# Fitting a minibinder to a death-on-curing toxin

The site on this type II toxin-antitoxin system death-on-curing family toxin poses a problem of mixed chemistry. Tyrosines, methionines and aliphatic side chains lie among charged groups, so a binder must cover greasy surface without leaving buried charges unpartnered.

Target sequence: MSECIHITANDIRNFHRYALKMYGGIEGETSPGLIEYVAEVPYYPVYGVDRYPTIFDKAAYYLKAFTDNQYFSDGNKRTGVLCAITLLDVNGFELMLDPMELYEYTMLTANKKITSINDIANFLKANVKQIF

Starting minibinder, 81 residues: GKEELLKEAIEVAKKSGLSQKTKEEFLKYFRQLKDKVPDEALQYAIDAFAKQKSDAISPVVIVTDAPLAYDDKEARKNGLN

This is the structural model for those sequences.
Amino acid sequence: MSECIHITANDIRNFHRYALKMYGGIEGETSPGLIEYVAEVPYYPVYGVDRYPTIFDKAAYYLKAFTDNQYFSDGNKRTGVLCAITLLDVNGFELMLDPMELYEYTMLTANKKITSINDIANFLKANVKQIF
Amino acid sequence: GKEELLKEAIEVAKKSGLSQKTKEEFLKYFRQLKDKVPDEALQYAIDAFAKQKSDAISPVVIVTDAPLAYDDKEARKNGLN
């Protein structure tokens, strides 16, 4: 059984607060209970199937989910980036992209030009250095 | 201009209490962005780095989020027209 460090709904809300504190934006969640659900999706199998088996699949889920959806009134893209990078980092992987590469890829996912979890996971995996 | 913003970024990094690695990475990434994004996005990056109190948030995120935030603010202004 594979163990990884999770990010939680509380972590996601803290990342969102950081994004708004640093760069501004409108506060608010669009639906009660939705962040709790979204936070847990990558870690729990459905009918015994692990939908996001690798840490890169889990990070890809967070990036795609927050660039596809308005879980918060503002700052969703920034929150998604922070979720994905932090999940990788706490699990021993440092993202090696420069900011323009990360910005451009994030915008491709937000604009629905890249929609596959597998494609996003492979992109992330190709661009990390293992720390531990 | 862009050169004045770079001078400001260097001064903010010098005054920062963050690690030398974090300062060096911020300036590296700031220089990579300098000629590719509007001046206002660069100012956002400078202001955000100046507010940073710990090394917990990687400079790549700090610098990436600046144009993301700029785009969001511009979309909101234009959507209000």
């Amino acid at each position: 059984m594979s163990e990884c460090i999770h990010i939680t709904a509380n972590d996601i809300r803290n990342f969102h607060r950081y994004a708004l504190k640093m760069y501004g934006g409108i506060e608010g969640e669009t639906s009660p209970g939705l962040i709790e659900y979204v936070a847990e999706v990558p870690y729990y199998p459905v009918y015994g199937v692990d939908r996001y088996p690798t840490i890169f699949d889990k990070a890809a889920y967070y990036l795609k989910a927050f660039t596809d959806n308005q879980y918060f009134s503002d700052g969703n893209k920034r929150t998604g980036v922070l979720c994905a990078i932090t999940l990788l980092d706490v699990n021993g992987f440092e993202l090696m992209l420069d900011p323009m590469e990360l910005y451009e890829y994030t915008m491709l996912t937000a604009n629905k030009k890249i929609t596959s979890i597998n494609d996003i996971a492979n992109f992330l995996k190709a661009n990390v250095k293992q720390i531990f | 201009g862009k050169e004045e913003l770079l001078k400001e970024a260097i001064e903010v990094a010098k005054k920062s209490g963050l690690s030398q690695k974090t300062k060096e990475e911020f300036l590296k990434y700031f220089r990579q962005l300098k000629d590719k994004v509007p001046d206002e996005a660069l100012q956002y990056a400078i202001d955000a780095f100046a507010k940073q109190k710990s090394d917990a948030i990687s400079p790549v995120v700090i610098v990436t989020d600046a144009p993301l935030a700029y785009d969001d603010k511009e979309a909101r202004k234009n959507g209000l027209n």

All structures and outcomes here are model predictions, untested by experiment. Each edit is made on the incumbent, the best design so far, and compared with it.

## 1. D71W

Binder Asp71, in helix 4, lies against target Tyr103 and hydrogen-bonds to it. Per the model, D71W probably lowers affinity. No reliable pose emerges, so the cause is uncertain, though tryptophan cannot accept a hydrogen bond as aspartate does.

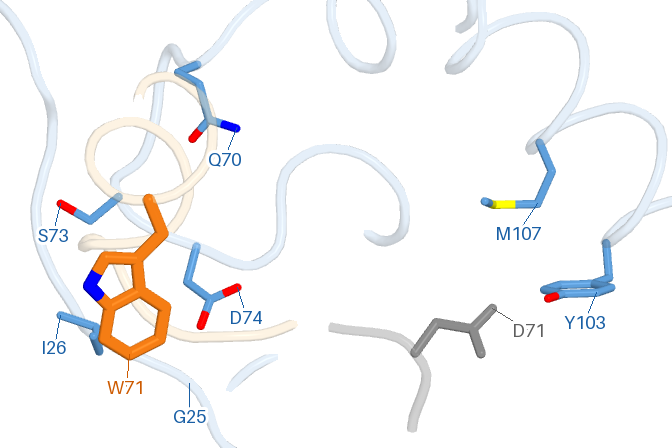
D71W laid onto the earlier pose near target Tyr103 and Met107, with the old side chain gray, the new one orange and target residues blue. The close-ups each come from a single predicted structure, whose polar contacts are dashed; the discussion ignores those that don't recur across predictions.

## 2. Y44L

Binder Tyr44, in helix 3, rests on target Tyr23. Under Y44L, the predicted interaction is strongly favoured. Leucine only grazes Tyr23, while binder Gln52 gains packing against target Tyr18 and binder Thr64 and Ala66 lose some of theirs. The contacts hardly explain the gain; a smaller side chain may let the helices settle better. Y44L is carried forward.

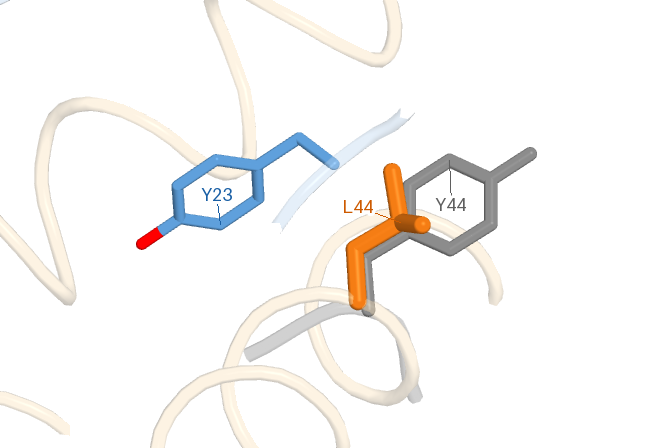
Y44L beside target Tyr23.

## 3. K51M

Binder Lys51, in helix 3, leans on target Met22. The computed affinity conferred by K51M falls far below the incumbent's. Methionine still touches Met22, but binder Gln52 no longer packs against target Tyr18. Lysine may contribute through its charged tip as well as its hydrocarbon stem.

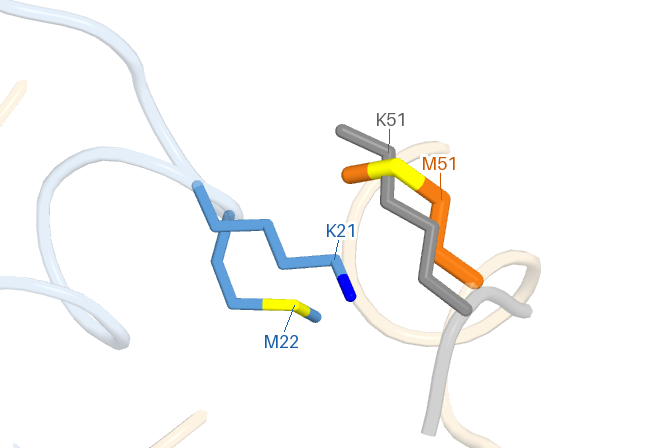
K51M with target Lys21 and Met22.

## 4. K51Q

The same binder lysine, lying against target Met22, now becomes glutamine. With K51Q, the binder is expected to bind less avidly. Again the Met22 contact survives and Gln52's packing on Tyr18 goes. Neither neutral replacement matches lysine, suggesting that its charge or reach matters.

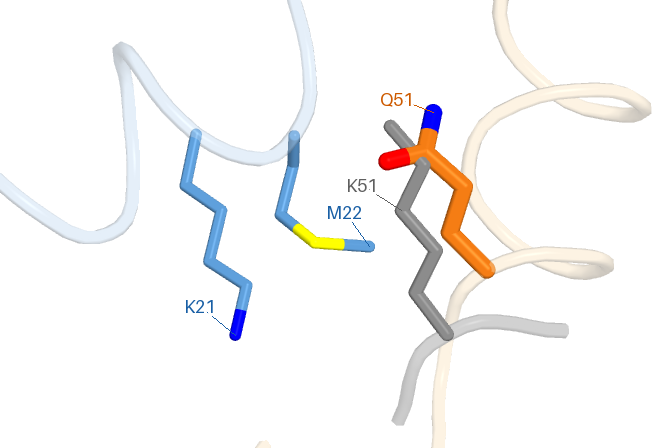
K51Q with target Lys21 and Met22.

## 5. V63L

Binder Val63, in helix 4, touches target Pro99. Introducing V63L greatly raises predicted affinity. Leucine keeps that contact, binder Tyr29 and Leu33 gain packing on target Asp98 and Pro99 respectively, and Ala66 returns to target Tyr23, although some other contacts lapse. Leucine suits a helix better than β-branched valine and may seat this region more firmly. The incumbent now carries Y44L and V63L.

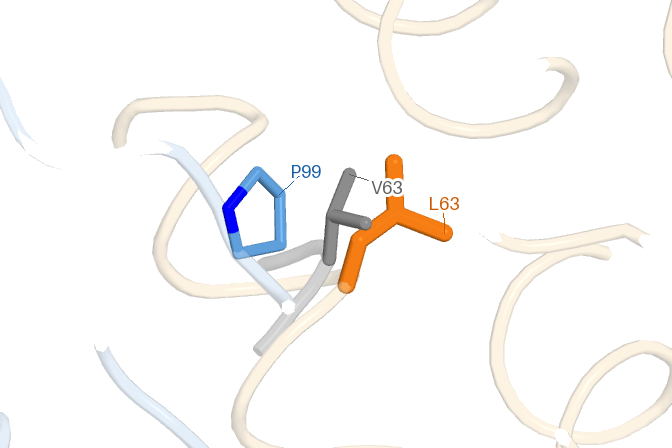
V63L against target Pro99.

## 6. D72N

Binder Asp72, in helix 4, forms salt bridges with target Lys77 and Arg78 while sitting near the like charge of target Asp74. Per the model, D72N probably lowers affinity sharply. Asparagine hydrogen-bonds to Asp74 but forfeits the salt bridges, which apparently outweigh the repulsion it relieves.

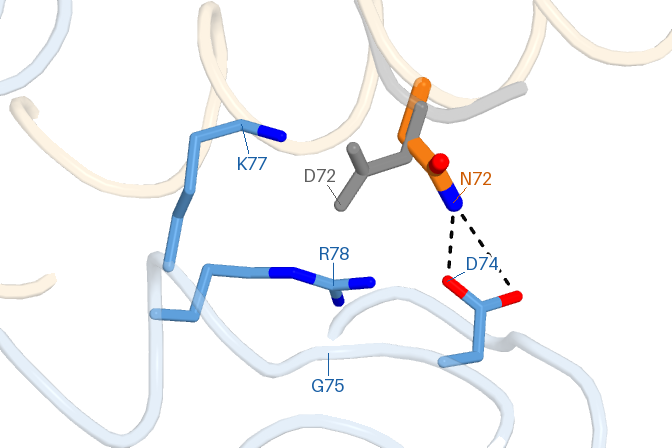
D72N among target Asp74, Lys77 and Arg78.

## 7. V60F

Binder Val60, in helix 4, sits against target Asp98 and Pro99. Under V60F, the modelled interaction is heavily disfavoured. The ring additionally reaches target Ile85, Leu97 and Leu102, but binder Thr64 loses its hydrogen bond to the Pro99 backbone, and binder Tyr29 and Ala66 lose packing. The extra bulk probably wedges its neighbours away from the target.

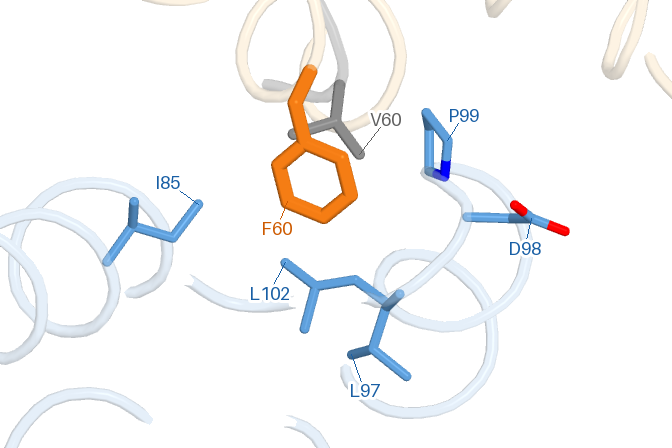
V60F with target Ile85, Leu97, Asp98, Pro99 and Leu102.

## 8. A66F

Binder Ala66, in helix 4, nestles against target Tyr23. The affinity predicted for A66F trails the incumbent's by a wide margin. The model cannot place this variant with confidence; a space suited to a methyl group may have no room for a ring.

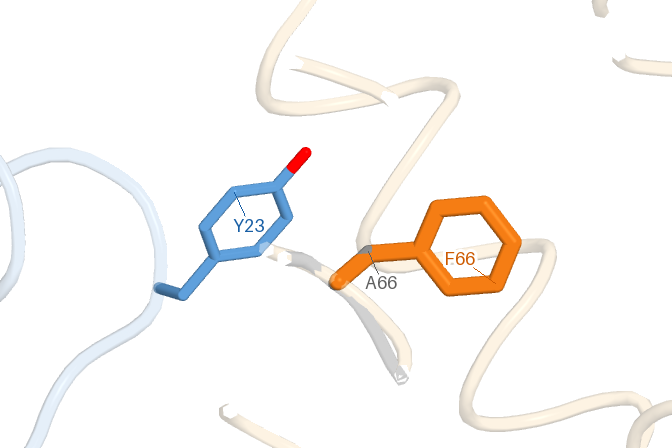
A66F beside target Tyr23.

## 9. L68F

Binder Leu68, in helix 4, is surrounded by target Lys77, Arg78, Tyr103, Thr106 and Met107. With L68F, the model expects less avid binding. Phenylalanine retains these partners and adds target Val81, but binder Ala69 slips off Arg78. The pocket may already be well filled by leucine.

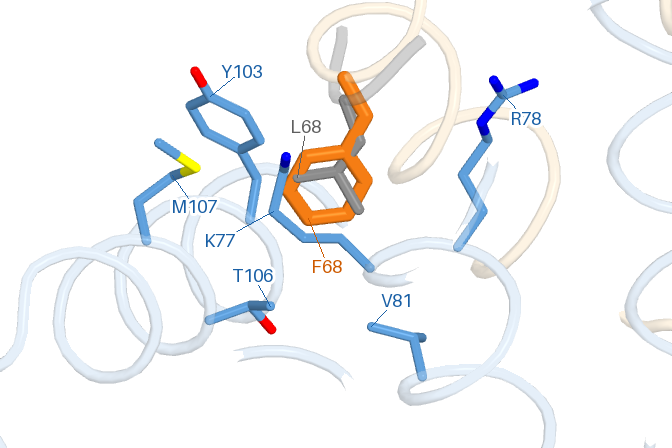
L68F amid target Lys77, Arg78, Val81, Tyr103, Thr106 and Met107.

## 10. A69Y

Binder Ala69, in helix 4, touches target Tyr23 and Arg78. Introducing A69Y lowers computed affinity. Tyrosine extends to target Gly24, while binder Asp72 loses its salt bridge to Arg78. The new packing plausibly comes at the cost of disturbing that charge pair.

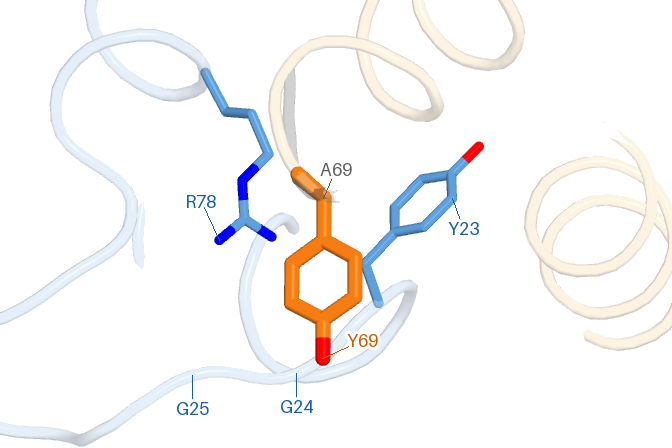
A69Y with target Tyr23, Gly24 and Arg78.

## 11. A66P

Binder Ala66, which contacts target Tyr23, now becomes proline. Per the model, A66P probably reduces affinity steeply. No trustworthy pose results. Proline is bulkier than alanine and lacks a backbone NH, so next to binder Pro67 it may also distort helix 4.

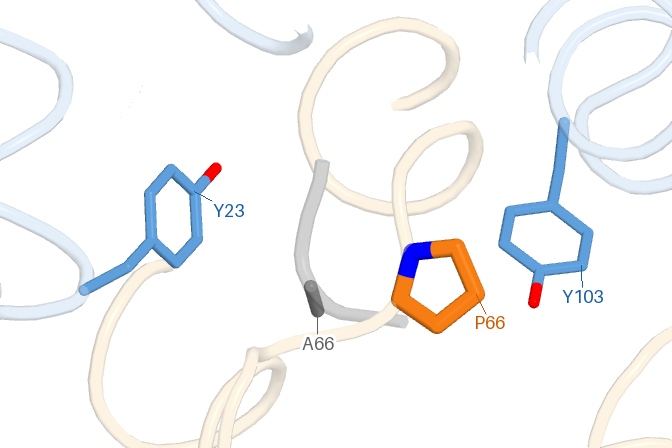
A66P laid onto the earlier pose near target Tyr23 and Tyr103.

## 12. A69L

Binder Ala69, against target Tyr23 and Arg78, is exchanged for leucine. Under A69L, the predicted interaction is strongly disfavoured. The pose is too uncertain to interpret. Both replacements suggest limited space here, though size alone cannot explain why leucine fares worse than tyrosine.

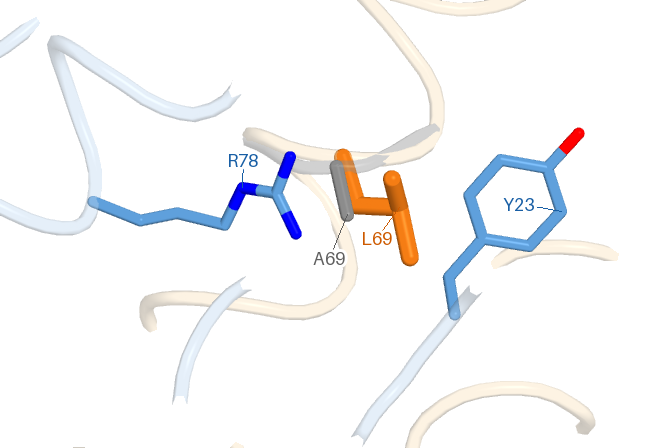
A69L with target Tyr23 and Arg78.

## 13. D71Y

Binder Asp71, the hydrogen-bond partner of target Tyr103, becomes tyrosine. The modelled affinity conferred by D71Y lies far below the incumbent's. The new ring touches Tyr103, but the hydrogen bond disappears. Together with the tryptophan result, this suggests that aromatic bulk cannot substitute for a well-placed carboxylate.

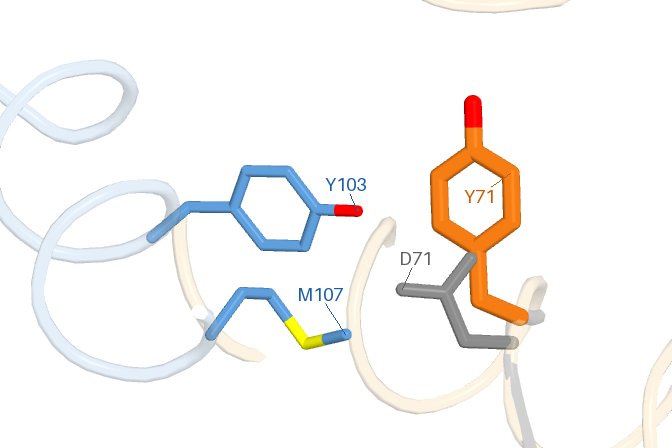
D71Y near target Tyr103 and Met107.

## 14. D65L

Binder Asp65, in helix 4, lies against target Tyr23 and Arg78, with no salt bridge to the arginine. With D65L, the binder is predicted to bind more avidly. Leucine keeps both partners and reaches target Val81 and Leu82, while binder Ile62 regains a backbone hydrogen bond to Tyr23. Burying a carboxylate is costly, so hydrocarbon probably suits this greasy recess better. D65L joins Y44L and V63L in the incumbent.

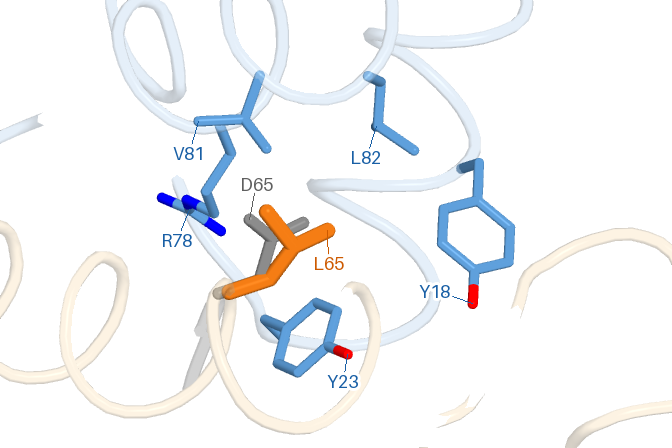
D65L among target Tyr23, Arg78, Val81 and Leu82.

## 15. A66Q

Glutamine takes the place of binder Ala66 against target Tyr23. Introducing A66Q greatly lowers expected affinity. Glutamine still touches Tyr23, so the contacts offer little explanation. Aromatic, cyclic and polar replacements all fare poorly, which points to a need for something small.

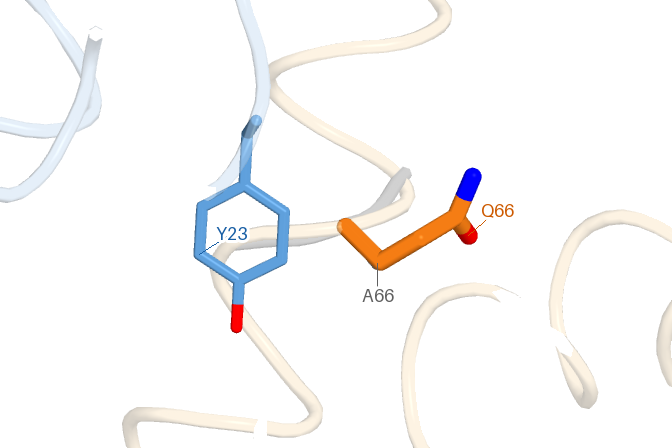
A66Q beside target Tyr23.

## 16. P67E

Binder Pro67, in helix 4, rests on target Tyr103. Per the model, P67E probably leaves affinity about the same. Glutamate also lies against Tyr103 and finds no charge partner, suggesting that this contact does not depend on proline's ring. The incumbent keeps proline.

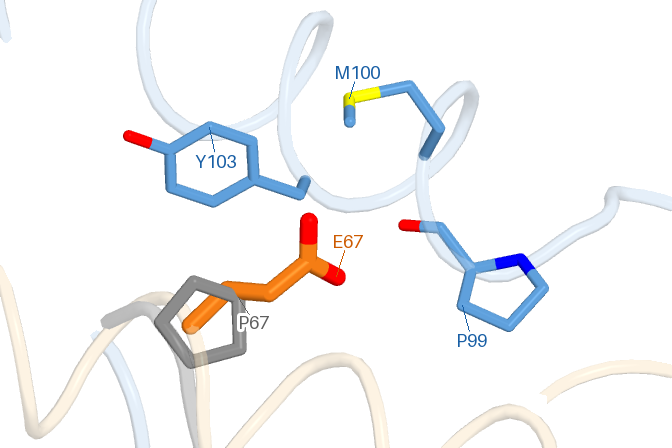
P67E near target Pro99, Met100 and Tyr103.

## 17. R76K

Binder Arg76, in helix 4, touches target Ile26 and forms a salt bridge with target Asp74. Under R76K, the predicted interaction is essentially unaffected. Lysine preserves both interactions and also packs against Asp74, so either long, positive side chain seems to serve. Arginine stays.

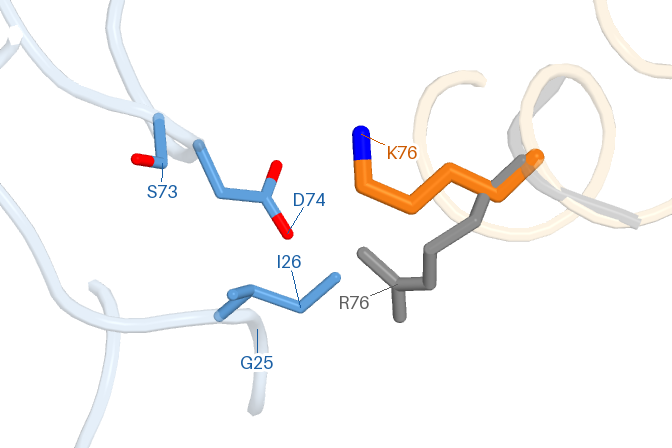
R76K with target Ile26 and Asp74.

## What this target wants from a binder

The best design carries Y44L, V63L and D65L. It has a confidently modelled interface and is predicted to bind far better than the starting design.

Final sequence: GKEELLKEAIEVAKKSGLSQKTKEEFLKYFRQLKDKVPDEALQLAIDAFAKQKSDAISPVVILTLAPLAYDDKEARKNGLN

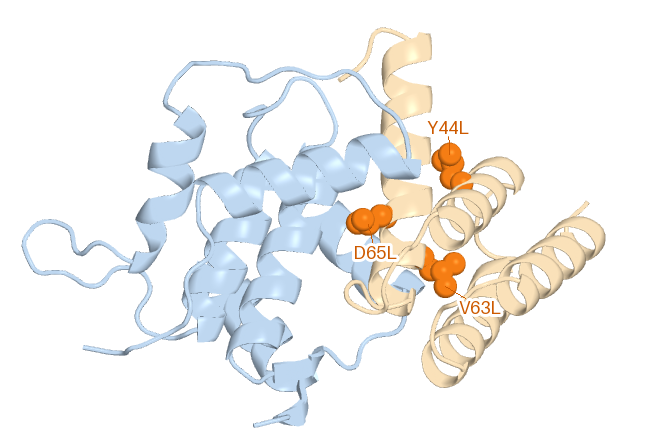
The final complex, with the target pale blue, the binder pale orange and the side chains that differ from the start as orange spheres.

Binder helix 4 carries most of the interface. The predictions favour leucine at binder position 63 against target Pro99, at 65 beside target Val81 and Leu82, and at 68 in the pocket lined by target Tyr103, Thr106 and Met107. In helix 3, they prefer leucine to tyrosine at 44, and lysine at 51 against target Met22.

They also favour keeping the binder's polar anchors: Asp71 for target Tyr103, and Asp72 for target Lys77 and Arg78. Binder Thr64 hydrogen-bonds to the target's Pro99 backbone, though no edit tests it directly. Position 76 accepts arginine or lysine opposite target Asp74, and 67 tolerates proline or glutamate.

The changes to avoid, according to the model, are enlarging binder Ala66 or Ala69 beside target Tyr23, placing phenylalanine at 60 or 68, putting an aromatic ring at 71, and removing the charge at 51 or 72. Touching more of this target seems to help only when the side chain fits without displacing its neighbours.